A phenylalanine, flanked by leucine and methionine side chains, lies at the heart of a helical patch on the target, a sensory transduction regulator from Acidaminococcaceae. Arginines and a lysine border the patch, which a 90-residue minibinder faces with its second and third helices.

Target sequence: MITIEDVRTWLDGKNVPYEVMVDTATGNDVYVVKHHSEVAEIDYMGVIAVPPGRFMMVKVVGADLSKYHPRKCLAVLQQFNGLMNRRHTPDSYNYNVEGKNLIIIFWPENTTTDSIQHYLNFGFDRLDFMYRNLEKLEIAD

Starting binder: MSKEKIRYLKERAEKIVDRANPDGKEKLNADEAFYVQVKANNAMQKNGAPQSLKDRVADLIADPVLDRRLVDAAEFKKDLLDIFDEELKQ

Co-folded model of the target and the binder:
Amino acid sequence: MITIEDVRTWLDGKNVPYEVMVDTATGNDVYVVKHHSEVAEIDYMGVIAVPPGRFMMVKVVGADLSKYHPRKCLAVLQQFNGLMNRRHTPDSYNYNVEGKNLIIIFWPENTTTDSIQHYLNFGFDRLDFMYRNLEKLEIAD
Amino acid sequence: MSKEKIRYLKERAEKIVDRANPDGKEKLNADEAFYVQVKANNAMQKNGAPQSLKDRVADLIADPVLDRRLVDAAEFKKDLLDIFDEELKQ
């Protein structure tokens, strides 16, 4: 089982700039990395945590959705999530909103730190996909 | 659902696919496929389409969107319009 120390060792070994933060809701330490998105023209955050007795979590946090009409934006996210749910696979993921920000959360079952880079890259790419499509669908007020 | 509404939705779907691919590219990508899903599903919902029709459209579109693979534009359009044609036969 991956530990939070394994995550730190991986980050240090890759020379990835990161911050250590405390999730105020749970009191758990988390690692935060940044990724600049050319699509959204902002920095995304990658949040890596290992809650006690649980799998490693990788969360990607996108930009503020406030420029989009809330109900229309949510409907678009839900349409994607509906397609994902039709796939009937254990590796599904969904778009969600946390505060005002678009997010995706992964709970990888594998125990190697190699999966961190995969989920960060994949998650950031999928955030780009959704922002690109929200702009194209003209759902802003 | 009346056959008149099904014909309307077929015409809407054709226009939606054309708008997703205004340059007439041979292949559609996941962005174009997802555009079609959102616009077609909204049109079907507004016109009271049964869930079974919405599901058949989603079934066509899910893999192109989720696998990010290119699909033949003419085949995708034909398959989409065929769904509405099958609905007209009922």
């Amino acid at each position: 089982m991956i530990t939070i120390e394994d995550v730190r060792t991986w980050l240090d070994g890759k020379n990835v700039p990161y911050e250590v933060m405390v999730d105020t809701a749970t009191g758990n330490d988390v690692y935060v990395v940044k990724h600049h998105s050319e699509v959204a023209e902002i920095d995304y955050m990658g949040v890596i945590a290992v809650p006690p007795g649980r799998f490693m979590m990788v969360k990607v946090v996108g930009a503020d959705l406030s420029k989009y009409h809330p109900r229309k934006c949510l409907a678009v996210l839900q349409q994607f999530n509906g397609l994902m749910n039709r796939r009937h696979t254990p590796d599904s993921y969904n778009y969600n909103v946390e505060g005002k920000n678009l997010i995706i959360i992964f709970w990888p079952e594998n125990t190697t730190t190699d999966s961190i880079q995969h989920y960060l890259n994949f998650g950031f790419d999928r955030l780009d996909f959704m922002y690109r499509n929200l702009e194209k669908l003209e759902i802003a007020d | 659902m009346s056959k008149e509404k099904i014909r309307y939705l077929k015409e809407r779907a054709e226009k939606i696919v054309d708008r997703a691919n205004p340059d007439g590219k041979e292949k559609l990508n996941a962005d174009e496929a997802f555009y079609v899903q959102v616009k077609a599903n909204n049109a079907m919902q507004k016109n009271g389409a049964p869930q079974s029709l919405k599901d058949r459209v989603a079934d066509l579109i899910a893999d192109p969107v989720l696998d990010r693979r290119l699909v033949d534009a003419a085949e995708f359009k034909k398959d989409l319009l065929d769904i509405f044609d099958e609905e007209l036969k009922q």

All structures and effects here are computed, not measured, with each effect coming from a comparison of predicted interfaces. Every substitution is made in the binder, and each design is judged against the baseline, the best design up to that point.

Q: Asp55 and Asp59, on the binder's third helix, both form salt bridges with the target's Arg86, and Asp55 adds a backbone hydrogen bond. What do Asp55Met and Asp59Val do together?

A: The modelled interface deteriorates sharply, and no reliable binding arrangement is predicted. Leaving Arg86 without either acidic partner is a plausible cause, though the two effects cannot be separated.

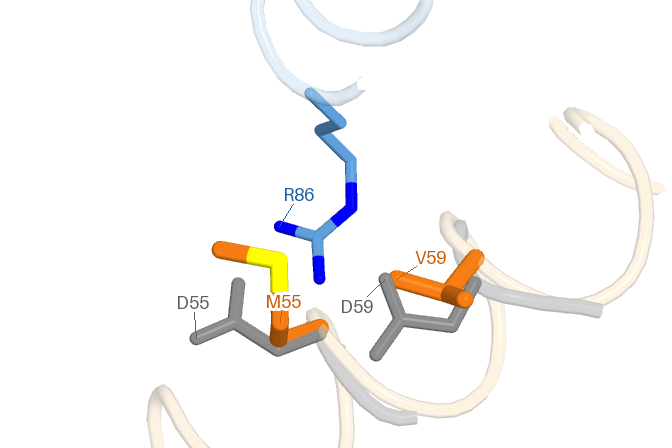
Asp55Met and Asp59Val are overlaid on the baseline beside Arg86, with old side chains gray, new ones orange and target residues blue. Throughout, dashed lines are the polar contacts of just the one model drawn; the text counts only contacts that most of the models share.

Q: The binder's loop residue Arg68 pairs with the target's Asp125 and rests against the like-charged Arg126. How does Arg68Lys fare?

A: The modelled interface is essentially unchanged, and the baseline stays. Lysine loses the packing but keeps the salt bridge, suggesting that either positive side chain serves.

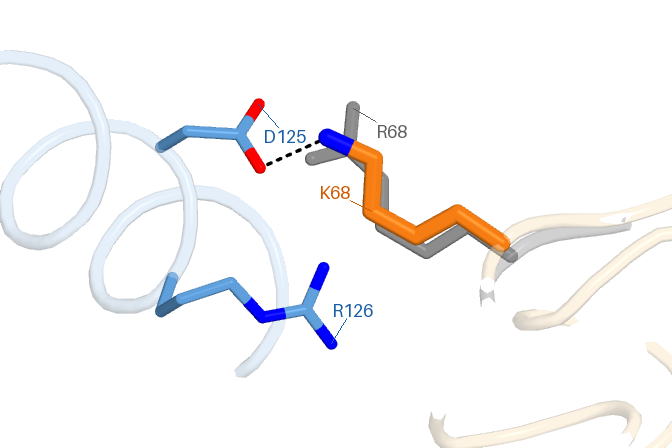
Arg68Lys is shown with the target's Asp125 and Arg126.

Q: Asp67, on the binder's third helix, forms a salt bridge with the target's Arg87. What follows from Asp67Glu?

A: It is expected to hurt. Glutamate finds no lasting contact, although the binder's Asp59, Ala62 and Asp63 make new ones with Arg87. The extra methylene probably carries the charge out of position.

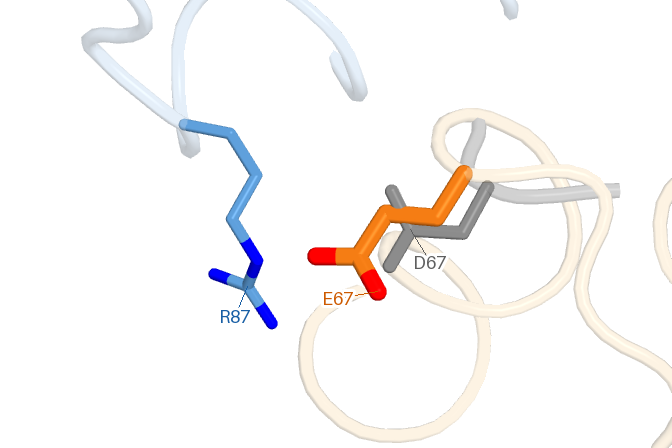
Asp67Glu is shown with the target's Arg87.

Q: Phe34, on the binder's second helix, nestles among the target's Val76, Gln79, Phe80, Phe129, Met130 and Asn133, while Asp59 pairs with Arg86. What about Phe34Asn with Asp59Gly?

A: Together they are expected to hurt badly. The binder docks differently, with Asn34 against the target's Ile105 and hydrogen-bonded to Trp107, and Gly59 makes no stable contact. Losing the ring, the charge or both may unseat it.

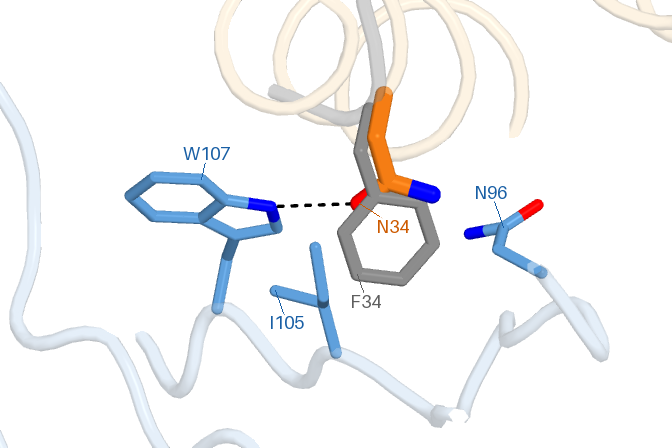
Phe34Asn is shown, with the two designs superimposed, near the target's Asn96, Ile105 and Trp107.

Q: What happens with Phe34Glu alone, replacing the binder's ring in that same pocket around the target's Phe80 and Phe129?

A: The modelled interface deteriorates severely, and the binder has no dependable placement. A largely nonpolar pocket likely suits a ring far better than a carboxylate, which is costly to remove from water.

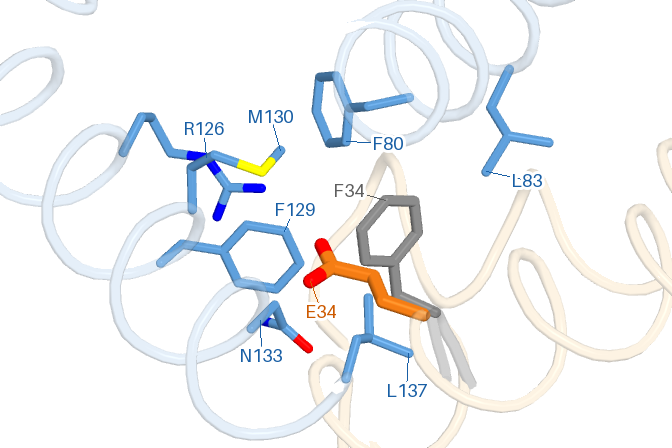
Phe34Glu is overlaid on the baseline among target residues including Phe80, Phe129, Met130 and Asn133.

Q: Gln37, on the binder's second helix, hydrogen-bonds to the target's Gln79 and leans on Leu83. What does Gln37Phe do?

A: The modelled interface improves, and this design becomes the baseline. The ring lies against both target residues, and the binder's Phe34 now reaches Leu83, though its Asn41 stops packing on Gln79. Covering nonpolar surface seems worth more than the lost hydrogen bond.

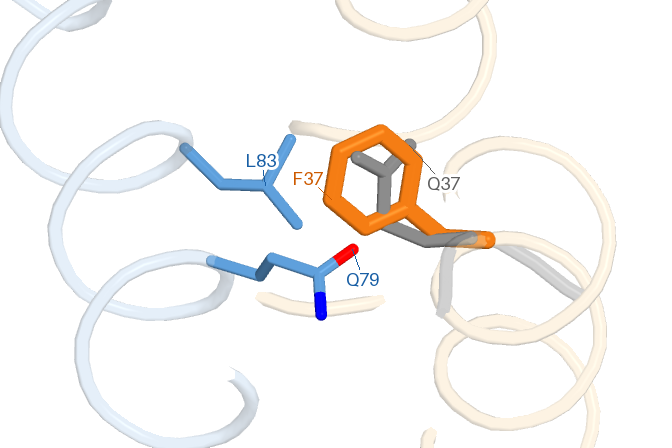
Gln37Phe is shown with the target's Gln79 and Leu83.

Q: Ala62, on the binder's third helix, sits against the target's Leu83. What is the effect of Ala62Tyr?

A: The substitution is expected to hurt greatly. Tyrosine lies on the target's Arg87 instead, the binder's Asp63 loses its salt bridge there, and Phe34 loses Leu83. The ring is probably too bulky for the space.

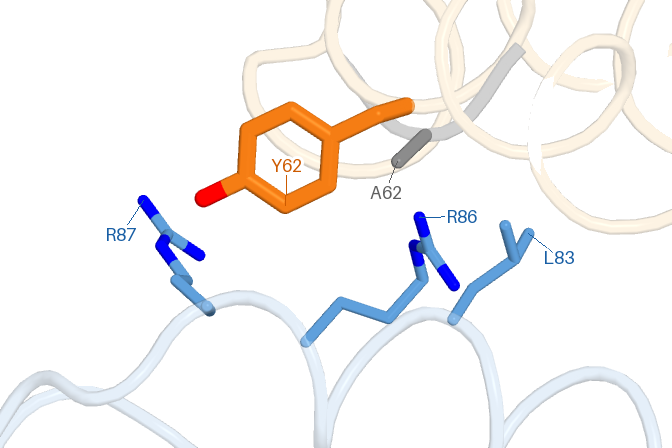
Ala62Tyr is shown with the target's Leu83, Arg86 and Arg87.

Q: The binder's Asp55 meets the target's Arg86 through a salt bridge, packing and a backbone hydrogen bond. How does Asp55Gln compare?

A: The modelled interface holds level, so the baseline stands. Glutamine only grazes Arg86, and the binder's Ala58 and Phe34 lose contact with Arg86 and Leu83 respectively. This charge appears dispensable, perhaps because Asp59 still pairs with the arginine.

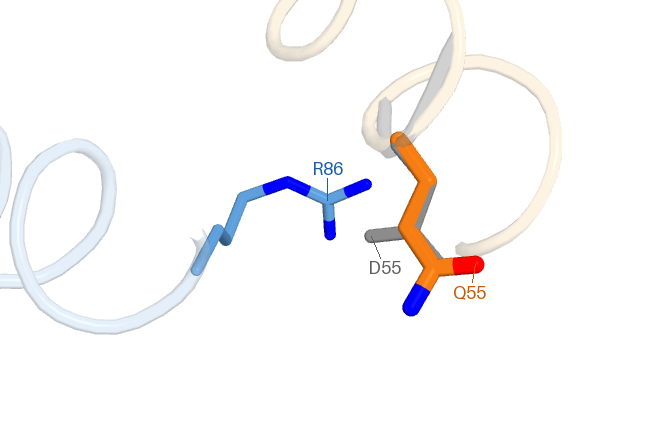
Asp55Gln is shown with the target's Arg86.

Q: The binder's Phe37 covers the target's Gln79 and Leu83. What comes of Phe37Leu?

A: It is expected neither to help nor to hurt, and phenylalanine stays. Leucine keeps Leu83, which the binder's Phe34 and Ala62 lose, while its Val38 and Asn41 pick up the target's Val76 and Gln79. Nonpolar character seems to matter here more than aromaticity.

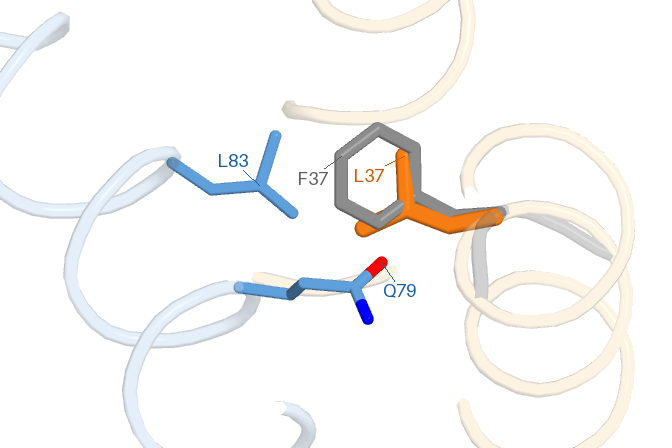
Phe37Leu is shown with the target's Gln79 and Leu83.

Q: Val65, on the binder's third helix, fits against the target's Phe80 and Leu83. What does Val65Ala do?

A: The modelled interface deteriorates. Alanine merely brushes those two residues and the target's Phe129, probably leaving a gap where valine's methyl groups were.

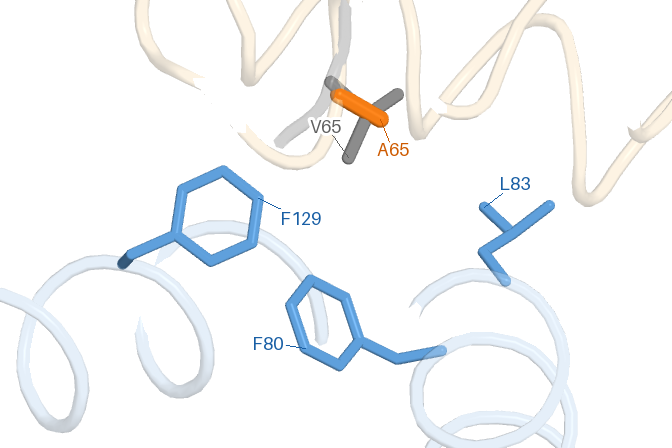
Val65Ala is shown with the target's Phe80, Leu83 and Phe129.

Q: And Val65Met, which puts a longer side chain in valine's place by the target's Phe80 and Leu83?

A: This too is expected to hurt. Methionine holds Phe80 but misses Leu83, so valine's compact, branched shape appears to bridge the pair better than a smaller or a longer side chain.

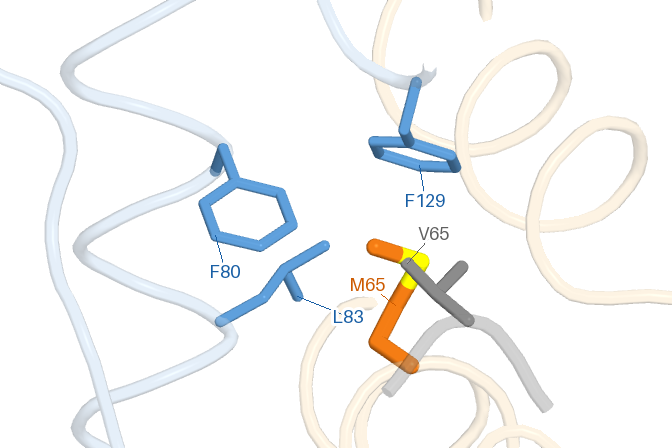
Val65Met is shown with the target's Phe80, Leu83 and Phe129.

Q: Ile6, on the binder's first helix, has no regular target contact, and Glu32, on the second, scarcely reaches the target's Lys136. What about Ile6Leu with Glu32Asp?

A: The pair is expected to help, and both enter the baseline. Asp32 forms a salt bridge with Lys136, while Leu6 stays clear of the target. The binder's Asp31 gains packing on Asn133, and Ala62 loses Leu83. The new bridge is the likelier explanation, but neither substitution is tested alone.

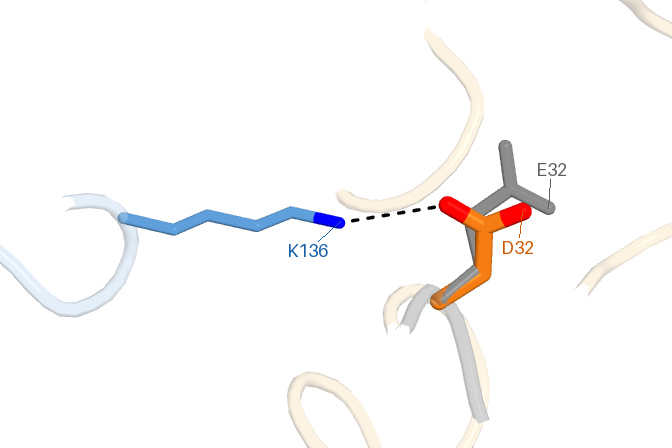
Glu32Asp is shown with the target's Lys136.

Q: The binder's Asp31 pairs with the target's Arg132, touches Phe129, and both packs against and hydrogen-bonds to Asn133. How does Asp31Glu fare?

A: The modelled interface is about as good as before, and aspartate stays. Glutamate keeps Arg132 and Phe129 but lets go of Asn133. The binder's Ala30 gains Phe129, while Phe34 loses Phe129 and Met130. The preserved salt bridge may explain the tolerance.

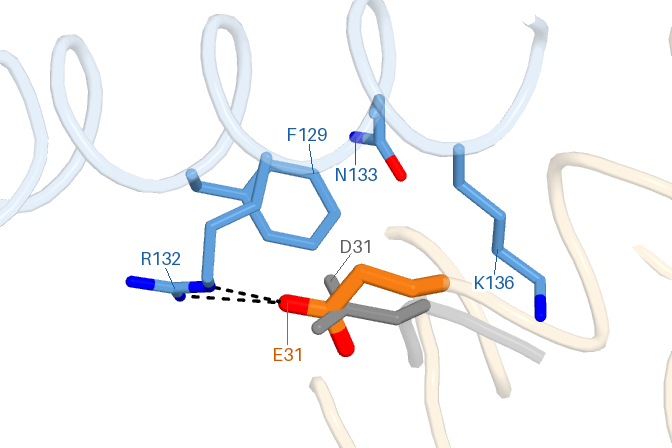
Asp31Glu is shown with the target's Phe129, Arg132, Asn133 and Lys136.

Q: The binder's Asp32 and Asp55 form salt bridges with the target's Lys136 and Arg86 respectively. What follows from Asp32Val with Asp55Leu?

A: The modelled interface deteriorates steeply. Valine hardly meets Lys136, and leucine only packs against Arg86. The binder's Asp31 and Ala58 also lose packing. Since glutamine is tolerated at 55, the cause may be the lost Lys136 bridge, nonpolar groups beside charges, or both.

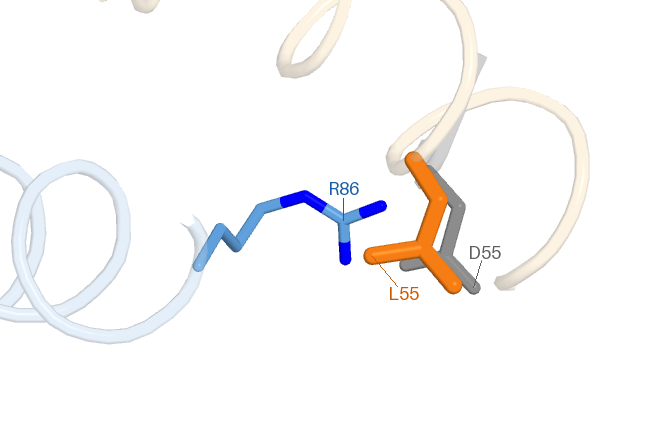
Asp55Leu is shown with the target's Arg86.

Q: The binder's Phe34 fills the pocket lined by the target's Phe80, Leu83 and Phe129, and Asp67 pairs with Arg87. What do Phe34Asp and Asp67Glu do?

A: They are expected to hurt heavily. The binder shifts to another arrangement, with Asp34 hydrogen-bonded to the target's Asn94, Asn96 and Trp107 and Glu67 without a steady partner. This fits the earlier costs of glutamate at each position.

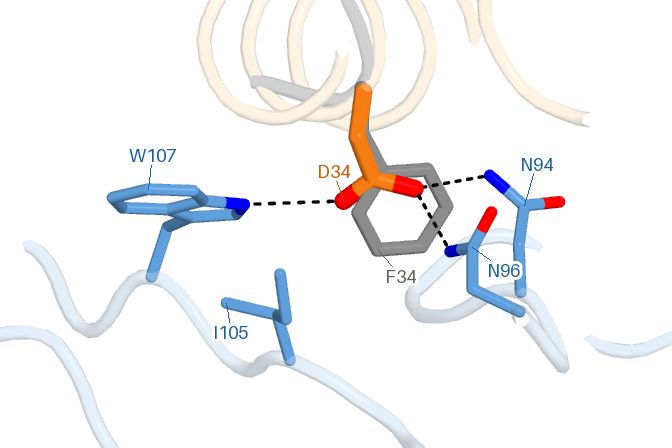
Phe34Asp is shown, with the two designs superimposed, near the target's Asn94, Asn96, Ile105 and Trp107.

Q: Phe34Tyr adds a hydroxyl to the binder's ring in that pocket, while Asp59Phe replaces a partner of the target's Arg86. What is the result?

A: The modelled interface deteriorates markedly. Tyrosine keeps most pocket contacts, though not Leu83, and hydrogen-bonds to the backbone of the target's Val76. Phe59 makes no lasting contact. The lost salt bridge is a reasonable suspect, but the hydroxyl may also be costly.

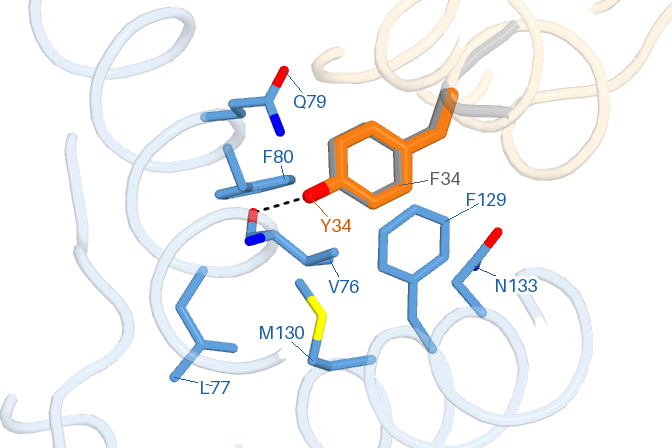
Phe34Tyr is shown among target residues including Val76, Phe80, Phe129, Met130 and Asn133.

Q: Leu66, on the binder's third helix, touches the target's Phe80, Leu83, Met84 and Arg87. What does Leu66Val do?

A: The modelled interface changes little, and leucine is retained. Valine loses Phe80 but keeps the others. The binder's Ala62 regains Leu83, perhaps compensating, while Asp31 stops packing on Asn133.

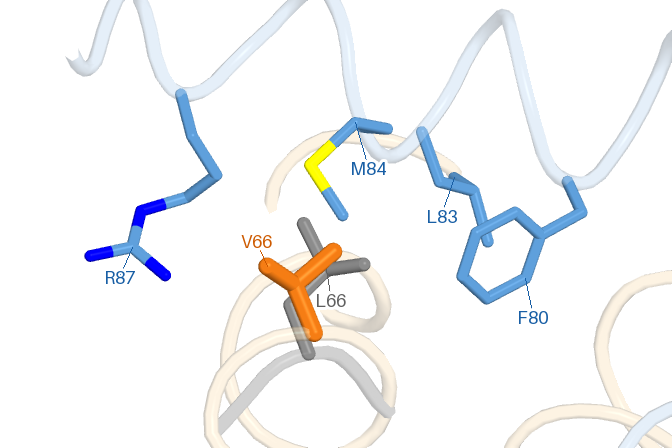
Leu66Val is shown with the target's Phe80, Leu83, Met84 and Arg87.

Q: Val38 and Lys39, on the binder's second helix, both rest on the target's Leu137. What about Val38Tyr with Lys39Asn?

A: The combination is expected to hurt substantially. Tyrosine keeps Leu137 and adds the target's Ala75, Val76 and Gln79, but asparagine only skims Leu137, and the binder's Phe34 loses Met130. Crowding or the shorter side chain at 39 could be responsible; the contacts alone do not explain so large an effect.

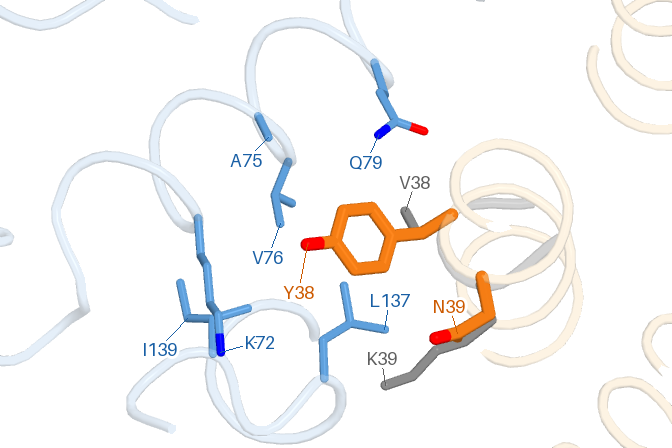
Val38Tyr and Lys39Asn are shown among target residues including Ala75, Val76, Gln79 and Leu137.

The best design overall carries Ile6Leu, Glu32Asp and Gln37Phe. Its modelled interface is confidently predicted and improves greatly on the starting one.

Final binder: MSKEKLRYLKERAEKIVDRANPDGKEKLNADDAFYVFVKANNAMQKNGAPQSLKDRVADLIADPVLDRRLVDAAEFKKDLLDIFDEELKQ

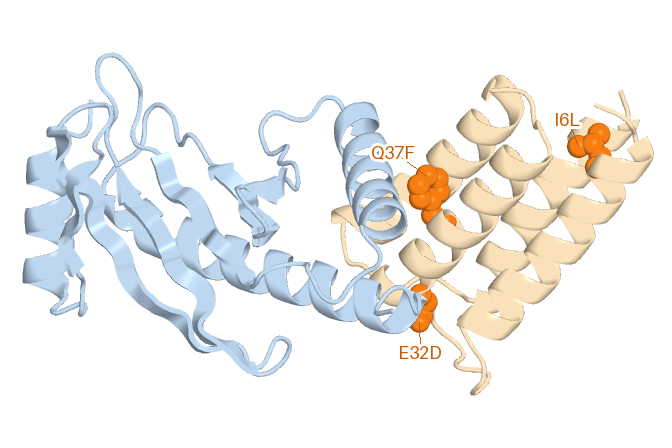
The whole final complex is shown with the target pale blue, the binder pale orange and the side chains that differ from the start as orange spheres.

The predictions favor a closely fitted nonpolar core. The binder needs Phe34 in the pocket around the target's Phe80, Phe129 and Met130, phenylalanine or leucine at 37 over Leu83, and valine at 65. Leucine or valine serves at 66, and Tyr35, Val38 and Lys39 cover the target's Leu137.

Around that core, they favor complementary charges on the binder: either acid at 31 for the target's Arg132, aspartate at 32 for Lys136, aspartates at 63 and 67 for Arg87, and arginine or lysine at 68 for Asp125. Asp59, facing Arg86, looks worth keeping, although it is only replaced alongside other substitutions; position 55 accepts glutamine.

The predictions disfavor small polar or acidic side chains at 34, a bulky ring at 62, alanine or methionine at 65, glutamate at 67, Tyr38 combined with Asn39, and trading pairs of interface aspartates for nonpolar residues.